The target is a colicin D immunity protein domain-containing protein from Companilactobacillus, and the sequence shown may be just one domain of it. The binding site is a largely helical surface with adjoining loops, where acidic side chains lie among aliphatic and aromatic ones.

Target sequence: MIINEVLNSEEINFLEEHISNVNYNRELTSDEFEDFYSKVEDLYTLQGFDESYDLNDIGKAAEPIIDKLAKY

Starting nanobody: QVQLVESGGGLVQAGGSLRLSCAASGSIGGTNVMGWYRQAPGKERELVAAITIAGLTNYADSVKGRFTISRDNAKNTVYLQMNSLKPEDTAVYYCNFKRLVTTPGRRYLEVYWGKGTPVTVSS

Folding the sequences together gives this model.
């Protein structure tokens, strides 16, 4: 799985602002993809909700990314 | 389903240090975030620090460089090392556990709170 083939440039720019050490242009192994997917879920869970537990801007950006990645 | 047991609070002089601990038990599986919030009298509860299973952290600006959050995943325990304490850090500190729940068509957080551990920093 190559992340740049699944996500658009806006989604990748968002991820680059919050997650480091990810190669978006290389074929990932299953373990590398699982690690990446977990990092996106961690970001969503850590920073994606406001004090009322509603999605904030980070959560709204991350949720469709998680939906796309969950298919794999 | 999740119980949180805090320890380590108390009275300390400004410039001192404390280490808070919070052990989680019960249904701990899945993606989760553990962390600390604090509430001073007359103020709203605020985030202090939070940490994921993978070690991704988030800190309030007011504590960056002074507080360090860490986590022992095998024990489901989160720690807050509080250094260079100031009177402004005086509050009740609450352990927080958030689990991400995914169902068809919906994601949401199950949120659990500890009872709180008081921290007083005297000048």
């Amino acid at each position: 799985m190559i992340i740049n083939e699944v996500l658009n440039s806006e989604e990748i720019n968002f991820l680059e602002e919050h997650i480091s050490n990810v190669n978006y242009n290389r074929e990932l192994t299953s373990d590398e993809f699982e690690d990446f997917y977990s990092k996106v879920e961690d970001l969503y869970t850590l920073q994606g909700f406001d004090e009322s537990y509603d999605l904030n801007d980070i959560g709204k950006a991350a949720e469709p990314i998680i939906d796309k990645l969950a298919k794999y | 389903q999740v119980q949180l047991v805090e320890s380590g609070g108390g009275l300390v002089q400004a410039g001192g240090s404390l280490r808070l601990s919070c052990a989680a038990s019960g249904s701990i599986g899945g993606t989760n975030v553990m962390g600390w919030y604090r509430q001073a009298p007359g103020k709203e509860r605020e985030l202090v620090a939070a940490i994921t299973i993978a070690g991704l952290t988030n800190y309030a600006d007011s504590v960056k460089g002074r507080f360090t959050i860490s986590r022992d995943n095998a024990k489901n325990t989160v720690y807050l090392q509080m250094n260079s304490l100031k009177p402004e850090d005086t509050a009740v500190y609450y352990c927080n556990f958030k689990r991400l729940v995914t169902t068809p068509g919906r994601r949401y957080l199950e949120v659990y709170w500890g009872k709180g551990t008081p921290v007083t920093v005297s000048s």

Numbering runs sequentially along each chain and follows no antibody scheme. Every replacement is in the nanobody, whose binding loops are CDR1, CDR2 and CDR3. All structures are computed, and so is every verdict on whether binding improves, worsens or holds; nothing here is measured.

At the start, CDR1 and CDR2 meet the target's helical stretch from Glu41 to Leu46. CDR3 reaches the target's Tyr44, the loop residues Phe49 and Tyr53, and the helix bearing Glu63, Ile66 and Asp67. The starting nanobody serves as the best design so far until another outranks it.

## Design 1: positions 33, 107 and 109

Q: In CDR1, Val33 rests on the target's Thr45 and Leu46. In CDR3, Arg107 lies against the target's Tyr44 and Ile66 and forms salt bridges with Glu63 and Asp67, while Leu109 meets Phe49. What follows from changing valine 33 to glutamine, arginine 107 to phenylalanine and leucine 109 to tyrosine?

A: The design is predicted to bind far worse, and its placement on the target is unreliable. Losing the positive charge beside two acids may contribute, but the three effects cannot be separated.

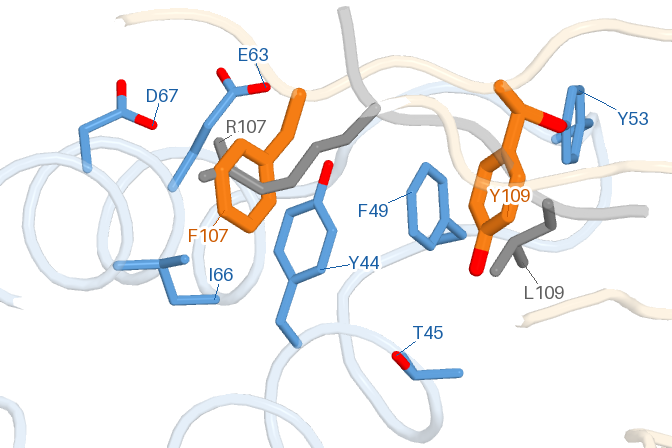
Arginine 107 to phenylalanine and leucine 109 to tyrosine, with old side chains gray, new ones orange and target residues, including Tyr44, Phe49, Glu63 and Asp67, blue. Only one of the repeated predictions is pictured each time, with dashes for its possible hydrogen bonds; the discussion ignores those that don't recur across predictions.

## Design 2: position 56

Q: Leu56 in CDR2 sits against the target's Asp42, Leu43 and Leu46. How does leucine 56 to proline fare?

A: Predicted affinity falls steeply, and no dependable arrangement of the complex emerges. Proline has less reach and restricts the backbone, so it may both withdraw a nonpolar contact and distort the loop.

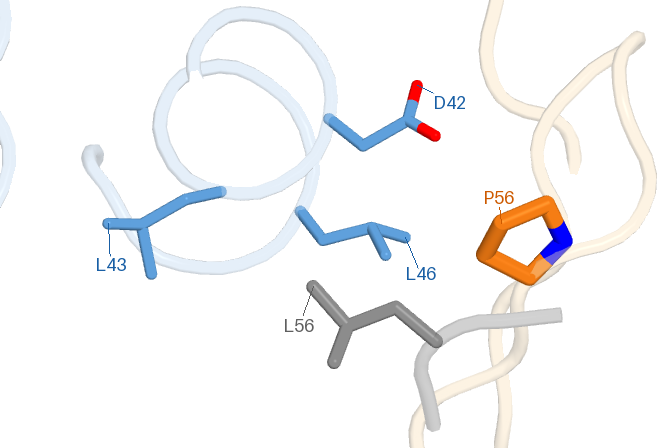
Leucine 56 to proline, beside the target's Asp42, Leu43 and Leu46.

## Design 3: position 107

Q: Arg107 pairs with the target's Glu63 and Asp67 and leans on Tyr44 and Ile66. What does arginine 107 to tyrosine do alone?

A: The design ranks lower, with a binding geometry too uncertain to read. Tyrosine offers a packing surface but no positive charge, which probably suits this acidic patch less well.

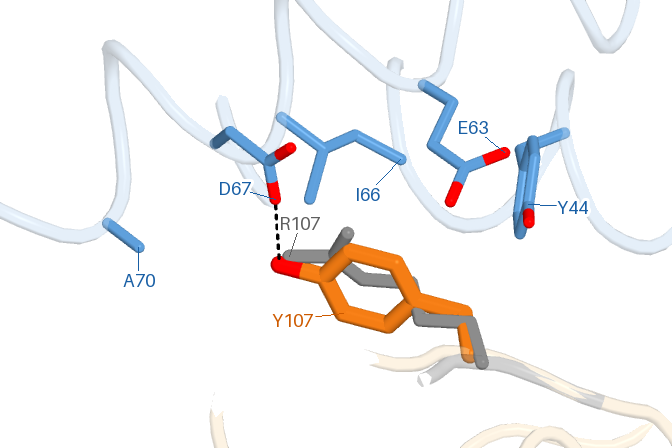
Arginine 107 to tyrosine, near the target's Tyr44, Glu63, Ile66 and Asp67.

## Design 4: position 31

Q: Thr31 in CDR1 both touches and hydrogen-bonds to the target's Glu41. What is the effect of threonine 31 to serine?

A: Predicted affinity is lower, and the model cannot place the nanobody with confidence. Serine retains the hydroxyl, so threonine's methyl group may matter, perhaps by adding packing or orienting the hydrogen bond.

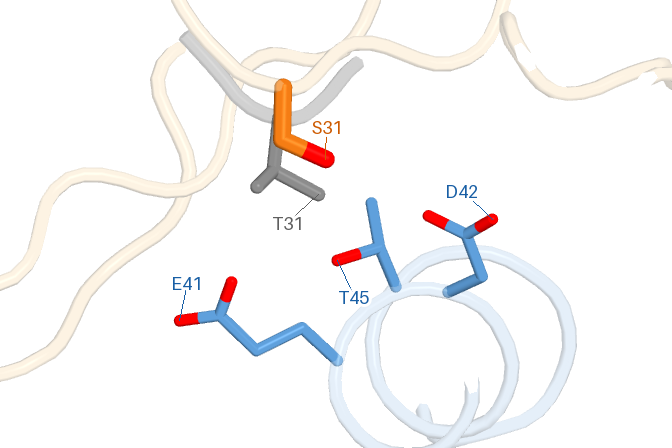
Threonine 31 to serine, with the target's Glu41, Asp42 and Thr45.

## Design 5: position 56

Q: Leu56 contacts the target's Asp42, Leu43 and Leu46. What happens on changing leucine 56 to methionine?

A: The design is predicted to bind better and becomes the best design so far. Met56 touches the same target residues, so the gain involves no new partner. Its flexible, unbranched chain may simply fit that surface more closely.

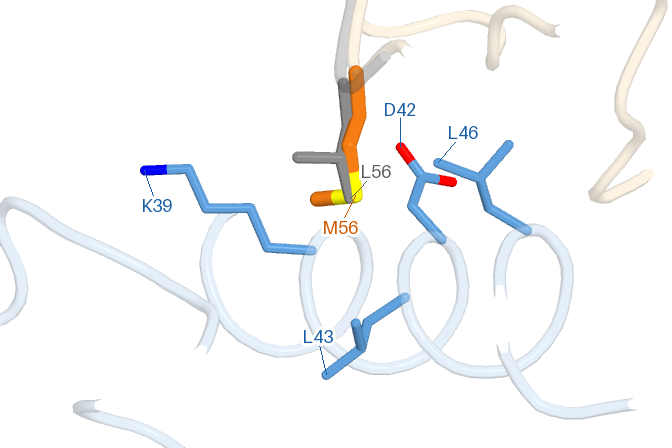
Leucine 56 to methionine, among the target's Lys39, Asp42, Leu43 and Leu46.

## Design 6: positions 50, 54 and 107

Q: In CDR2, Ala50 grazes the target's Leu46 and Ala54 grazes Asp42, while Arg107 holds its salt bridges to the target's Glu63 and Asp67. How do alanine 50 to valine, alanine 54 to tyrosine and arginine 107 to tyrosine fare together?

A: The design ranks far lower and has no trustworthy docked position. Tyr107 is already unfavorable alone. The added bulk in CDR2 may compound the loss, though neither of those replacements is isolated.

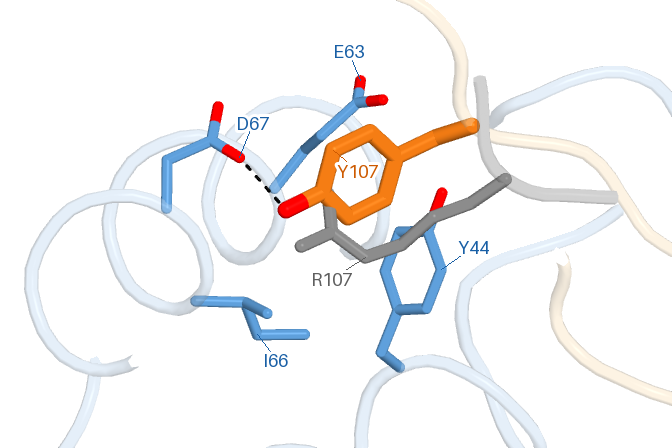
Arginine 107 to tyrosine, facing the target's Tyr44, Glu63, Ile66 and Asp67.

## Design 7: positions 31, 57 and 100

Q: Thr31 bonds to the target's Glu41, Thr57 in CDR2 brushes Leu46, and Leu100 in CDR3 rests on Tyr44. What comes of threonine 31 to asparagine, threonine 57 to isoleucine and leucine 100 to asparagine?

A: The modelled interface deteriorates greatly. Asn31 bonds to the target's Asp42 instead of Glu41, Ile57 remains peripheral, and Asn100 keeps Tyr44 while bonding to Thr45. The nanobody's Leu109 and Trp113 now reach the target's Tyr53, but Arg107 leaves Ile66. The new hydrogen bonds apparently do not repay the disturbance of the original contacts.

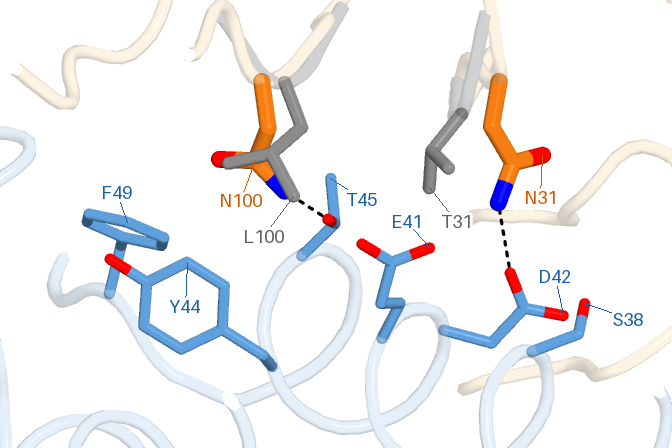
Leucine 100 to asparagine and threonine 31 to asparagine, with the target's Glu41, Asp42, Tyr44 and Thr45.

## Design 8: position 111

Q: Val111 in CDR3 lies against the target's Tyr53. What results from valine 111 to phenylalanine?

A: Predicted affinity falls. Phe111 still meets Tyr53 and finds no other partner. The contacts leave the loss unexplained, though a large ring may be harder to accommodate than compact valine.

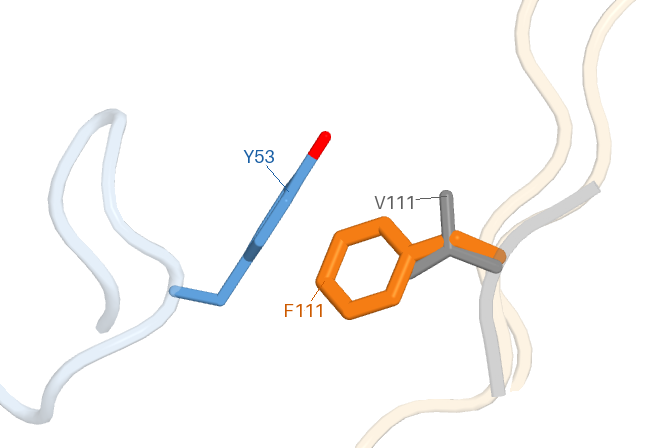
Valine 111 to phenylalanine, next to the target's Tyr53.

## Design 9: positions 100, 107 and 111

Q: Leu100 and Arg107 both touch the target's Tyr44, Arg107 also engages Ile66, Glu63 and Asp67, and Val111 meets Tyr53. What about leucine 100 to tryptophan, arginine 107 to tryptophan and valine 111 to tyrosine?

A: This design is predicted to bind much worse, and the complex cannot be modelled convincingly. Three large rings may crowd CDR3 while also removing its salt bridges, but their individual shares are unknown.

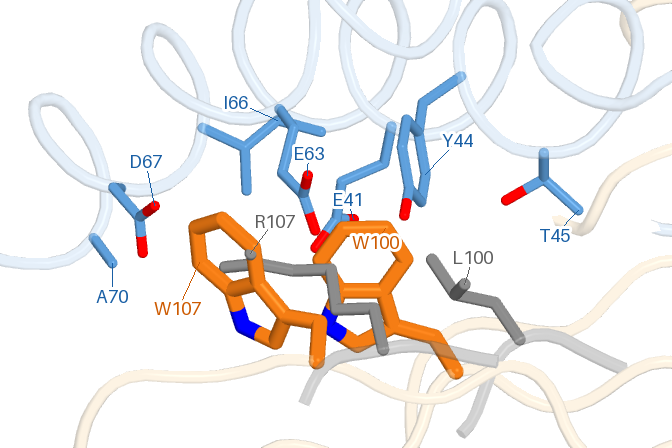
Arginine 107 to tryptophan and leucine 100 to tryptophan, near the target's Glu41, Tyr44, Ile66 and Asp67.

## Design 10: positions 54, 101 and 103

Q: Ala54 only skims the target's Asp42, and Val101 and Thr103 in CDR3 have no lasting target contact. What follows from alanine 54 to serine, valine 101 to isoleucine and threonine 103 to aspartate?

A: Predicted affinity rises, and all three replacements enter the best design so far. Ser54 hydrogen-bonds to the target's Asp42, with a backbone hydrogen bond as well. Met56 trades the target's Leu46 for Ile19 and Lys39, and the nanobody's framework Glu44 no longer sits near the like-charged Glu51 of the target. Ile101 and Asp103 make no steady contact. The serine bonds are a plausible cause, but no variant isolates them.

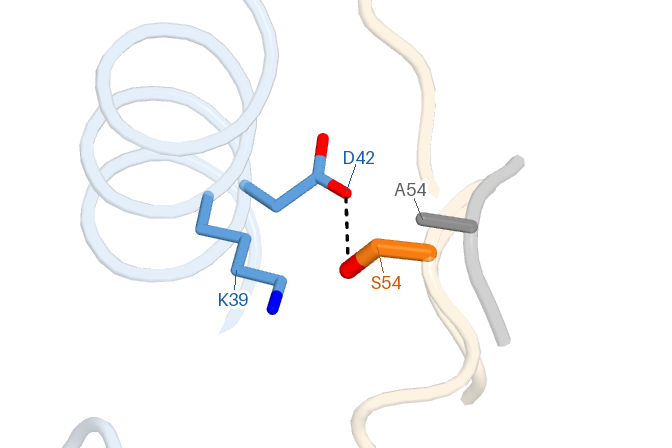
Alanine 54 to serine, beside the target's Lys39 and Asp42.

## Design 11: positions 54, 102 and 107

Q: Ser54 bonds to the target's Asp42, and Thr102 in CDR3 has no steady partner. Arg107 lies on the target's Tyr44 and Ile66, its salt bridge now to Asp67 alone. How do serine 54 to threonine, threonine 102 to arginine and arginine 107 to leucine fare?

A: The design ranks lower. Thr54 keeps the Asp42 bonds and also touches the target's Ser38 and Lys39. Arg102 takes over the Asp67 salt bridge and bonds to Tyr37, while Leu107 lies on Tyr44, Glu63 and Ile66. These plentiful contacts do not explain the loss, though leucine may be a poor neighbor for acidic Glu63.

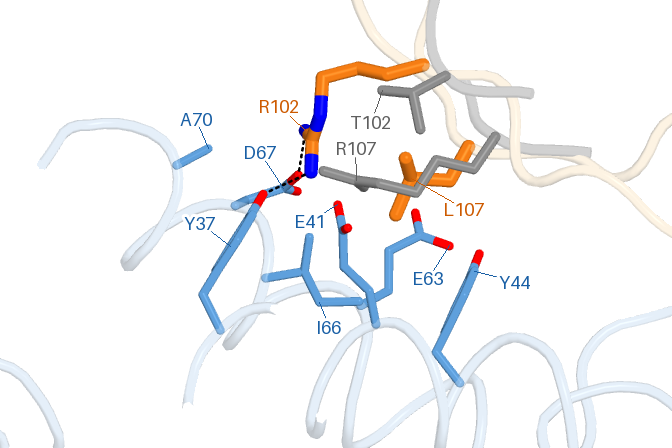
Arginine 107 to leucine and threonine 102 to arginine, with the target's Tyr37, Tyr44, Glu63, Ile66 and Asp67.

## Design 12: position 50

Q: Ala50 makes glancing contact with the target's Leu46. What does alanine 50 to serine do?

A: The design is predicted to bind worse. Ser50 touches Leu46 just as lightly, so the contacts offer no clear reason. A hydroxyl beside a nonpolar side chain may lack a bonding partner.

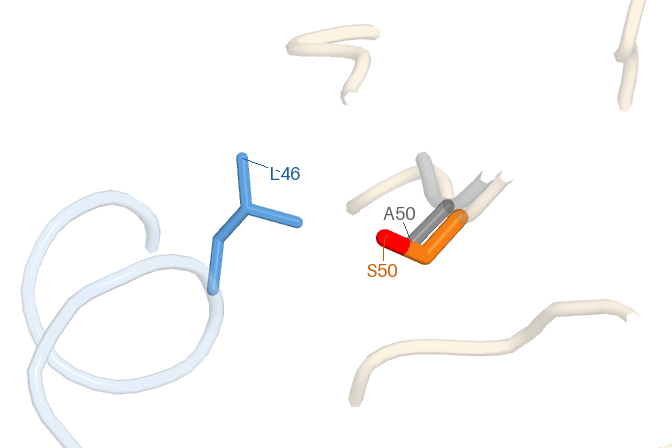
Alanine 50 to serine, near the target's Leu46.

## Design 13: position 56

Q: Met56 spans the target's Ile19, Lys39, Asp42 and Leu43. What is the effect of methionine 56 to tyrosine?

A: Predicted affinity is far lower. Tyr56 retains only the Lys39 contact. A rigid ring probably cannot settle into a surface that accepts the more adaptable leucine and methionine.

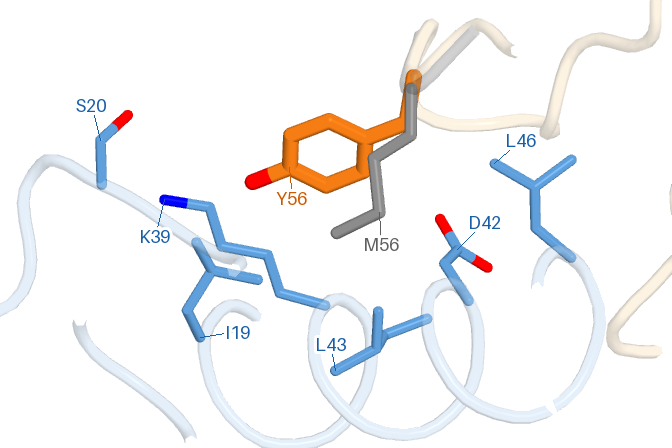
Methionine 56 to tyrosine, with the target's Ile19, Lys39, Asp42 and Leu43.

## Design 14: positions 31, 54 and 98

Q: Thr31 bonds to the target's Glu41, Ser54 bonds to Asp42, and Lys98 in CDR3 leans on Tyr53. What happens with threonine 31 to asparagine, serine 54 to glutamine and lysine 98 to valine?

A: The modelled interface deteriorates sharply. Asn31 again switches to the target's Asp42, while Gln54 loses its bonds and merely brushes Asp35, Ser38, Lys39 and Asp42. Val98 leaves Tyr53 and only grazes Thr45, and Met56 exchanges Ile19 for Leu46. Each replacement gives up an existing contact, so any of them may contribute.

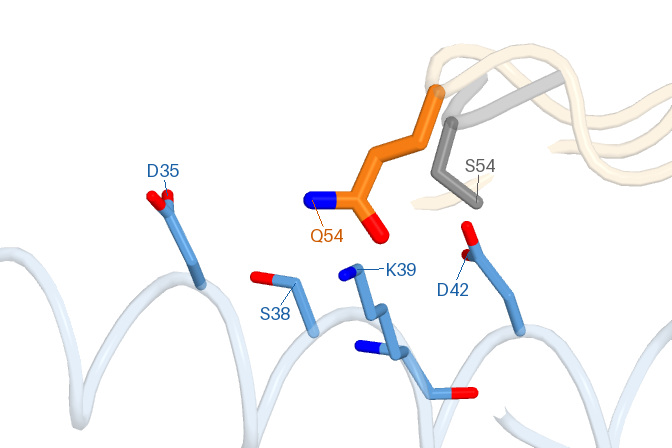
Serine 54 to glutamine, near the target's Asp35, Ser38, Lys39 and Asp42.

## Design 15: position 99

Q: Arg99 in CDR3 has no persistent contact with the target. What comes of arginine 99 to lysine?

A: The design ranks higher and is carried forward as the best design so far. Lys99 has no steady partner either, and the charge is unchanged. Contacts cannot account for the gain, which may reflect an indirect effect on loop shape.

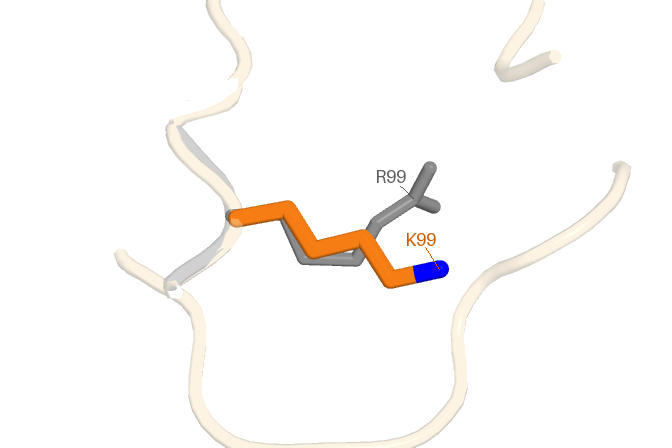
Arginine 99 to lysine, with no target residue close enough to be drawn.

## Design 16: position 111

Q: Val111 rests on the target's Tyr53. How does valine 111 to threonine fare?

A: Predicted affinity falls. Thr111 is similar in size but hardly reaches Tyr53. Together with the phenylalanine result, this suggests that the position prefers a side chain both compact and nonpolar.

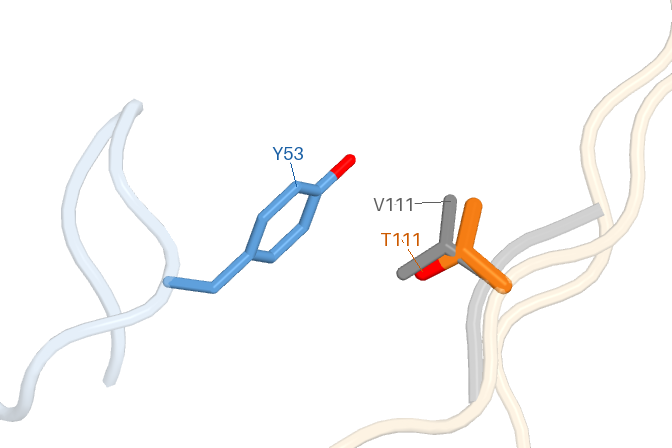
Valine 111 to threonine, beside the target's Tyr53.

## Design 17: position 109

Q: Leu109 sits against the target's Phe49. What results from leucine 109 to threonine?

A: The design is predicted to bind far worse. Thr109 still touches Phe49, but CDR2 changes too: Ser54 loses the backbone bond with the target's Asp42, and Met56 leaves Ile19 and Lys39 for Leu46. A shorter, more polar side chain may alter how the whole nanobody sits.

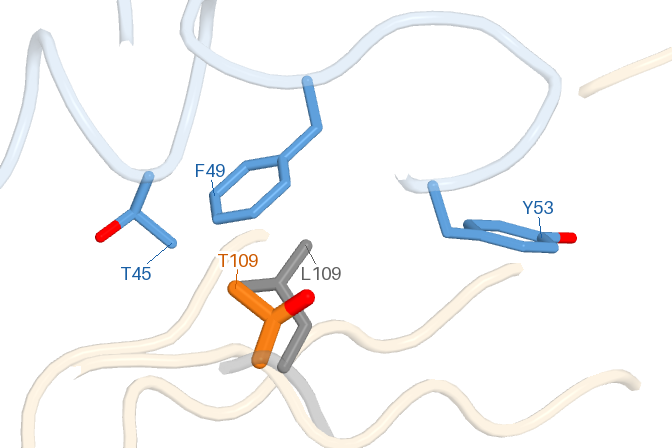
Leucine 109 to threonine, with the target's Thr45, Phe49 and Tyr53.

## Design 18: positions 51, 57 and 109

Q: Ile51 and Thr57 in CDR2 lightly touch the target's Leu46, and Leu109 meets Phe49. What about isoleucine 51 to valine, threonine 57 to asparagine and leucine 109 to tyrosine?

A: Predicted affinity drops heavily, and the nanobody's position on the target becomes uncertain. Tyr109 also appears in Design 1, which hints that the ring fits poorly, but it is never tested alone.

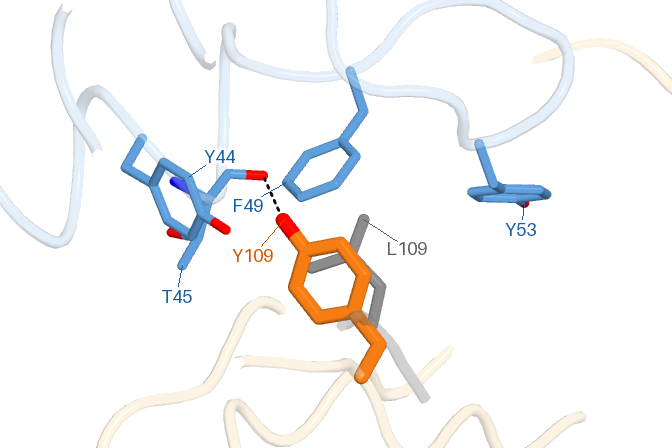
Leucine 109 to tyrosine, near the target's Tyr44, Thr45, Phe49 and Tyr53.

## Design 19: positions 100, 107 and 109

Q: Leu100 touches the target's Glu41 and Tyr44, Arg107 engages Tyr44, Ile66 and Asp67, and Leu109 meets Phe49. What follows from leucine 100 to serine, arginine 107 to lysine and leucine 109 to isoleucine?

A: The design ranks much lower. Ser100 moves to the target's Thr45 and bonds to it. Lys107 keeps the Asp67 salt bridge but trades Tyr44 and Ile66 for Glu63, leaving the nanobody's Thr102 to touch that pair. Ile109 stays on Phe49, while Met56 exchanges Ile19 and Lys39 for Leu46. Keeping the charge does not rescue this combination, perhaps because the original packing around Tyr44 is lost.

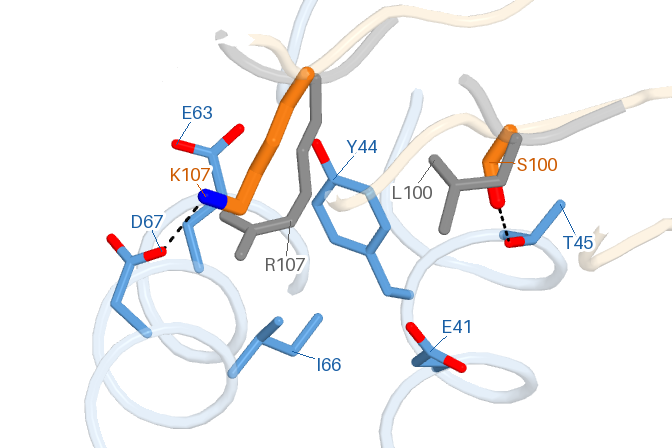
Arginine 107 to lysine and leucine 100 to serine, with the target's Glu41, Tyr44, Thr45, Glu63 and Asp67.

## What this target wants

The overall best is Design 15, which carries alanine 54 to serine, leucine 56 to methionine, arginine 99 to lysine, valine 101 to isoleucine and threonine 103 to aspartate. It is predicted to bind far better than the starting nanobody, and its interface is modelled with confidence.

Final nanobody: QVQLVESGGGLVQAGGSLRLSCAASGSIGGTNVMGWYRQAPGKERELVAAITISGMTNYADSVKGRFTISRDNAKNTVYLQMNSLKPEDTAVYYCNFKKLITDPGRRYLEVYWGKGTPVTVSS

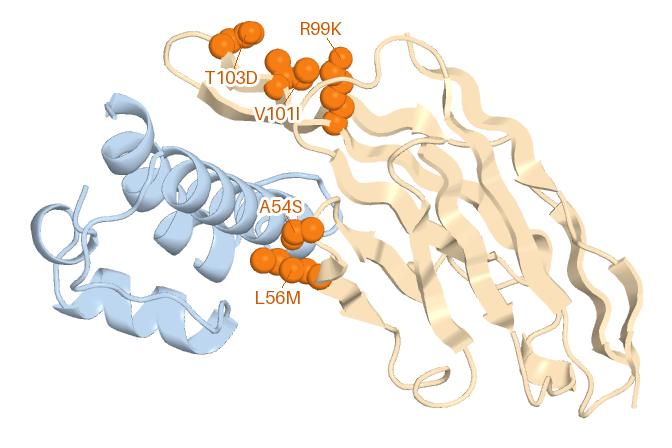
The whole final complex, with the target pale blue, the nanobody pale orange and the side chains that differ from the start as orange spheres.

Along the target's acidic helical stretch, the predictions favor small hydroxyl-bearing side chains: the nanobody's Thr31 for Glu41, and Thr52 and Ser54 for Asp42. Beside them, position 56 does best with flexible methionine, reaching the target's Ile19, Lys39, Asp42 and Leu43. The nanobody's Val33 and Asn58 cover the target's Leu46, although neither is tested alone.

In CDR3, the predictions favor aliphatic side chains against the target's aromatic rings: Leu100 on Tyr44, Leu109 on Phe49 and Val111 on Tyr53. At position 107 they favor arginine, which combines a salt bridge to the target's Asp67 with packing on Tyr44 and Ile66. Lysine is preferred to arginine at position 99, for no visible reason at the interface.

The predictions argue against proline or tyrosine at 56, serine at 31 or 50, tyrosine at 107, threonine at 109, and phenylalanine or threonine at 111. Every design that introduces an aromatic ring ranks lower, so the modelled surface appears to reward a close fit more than added bulk.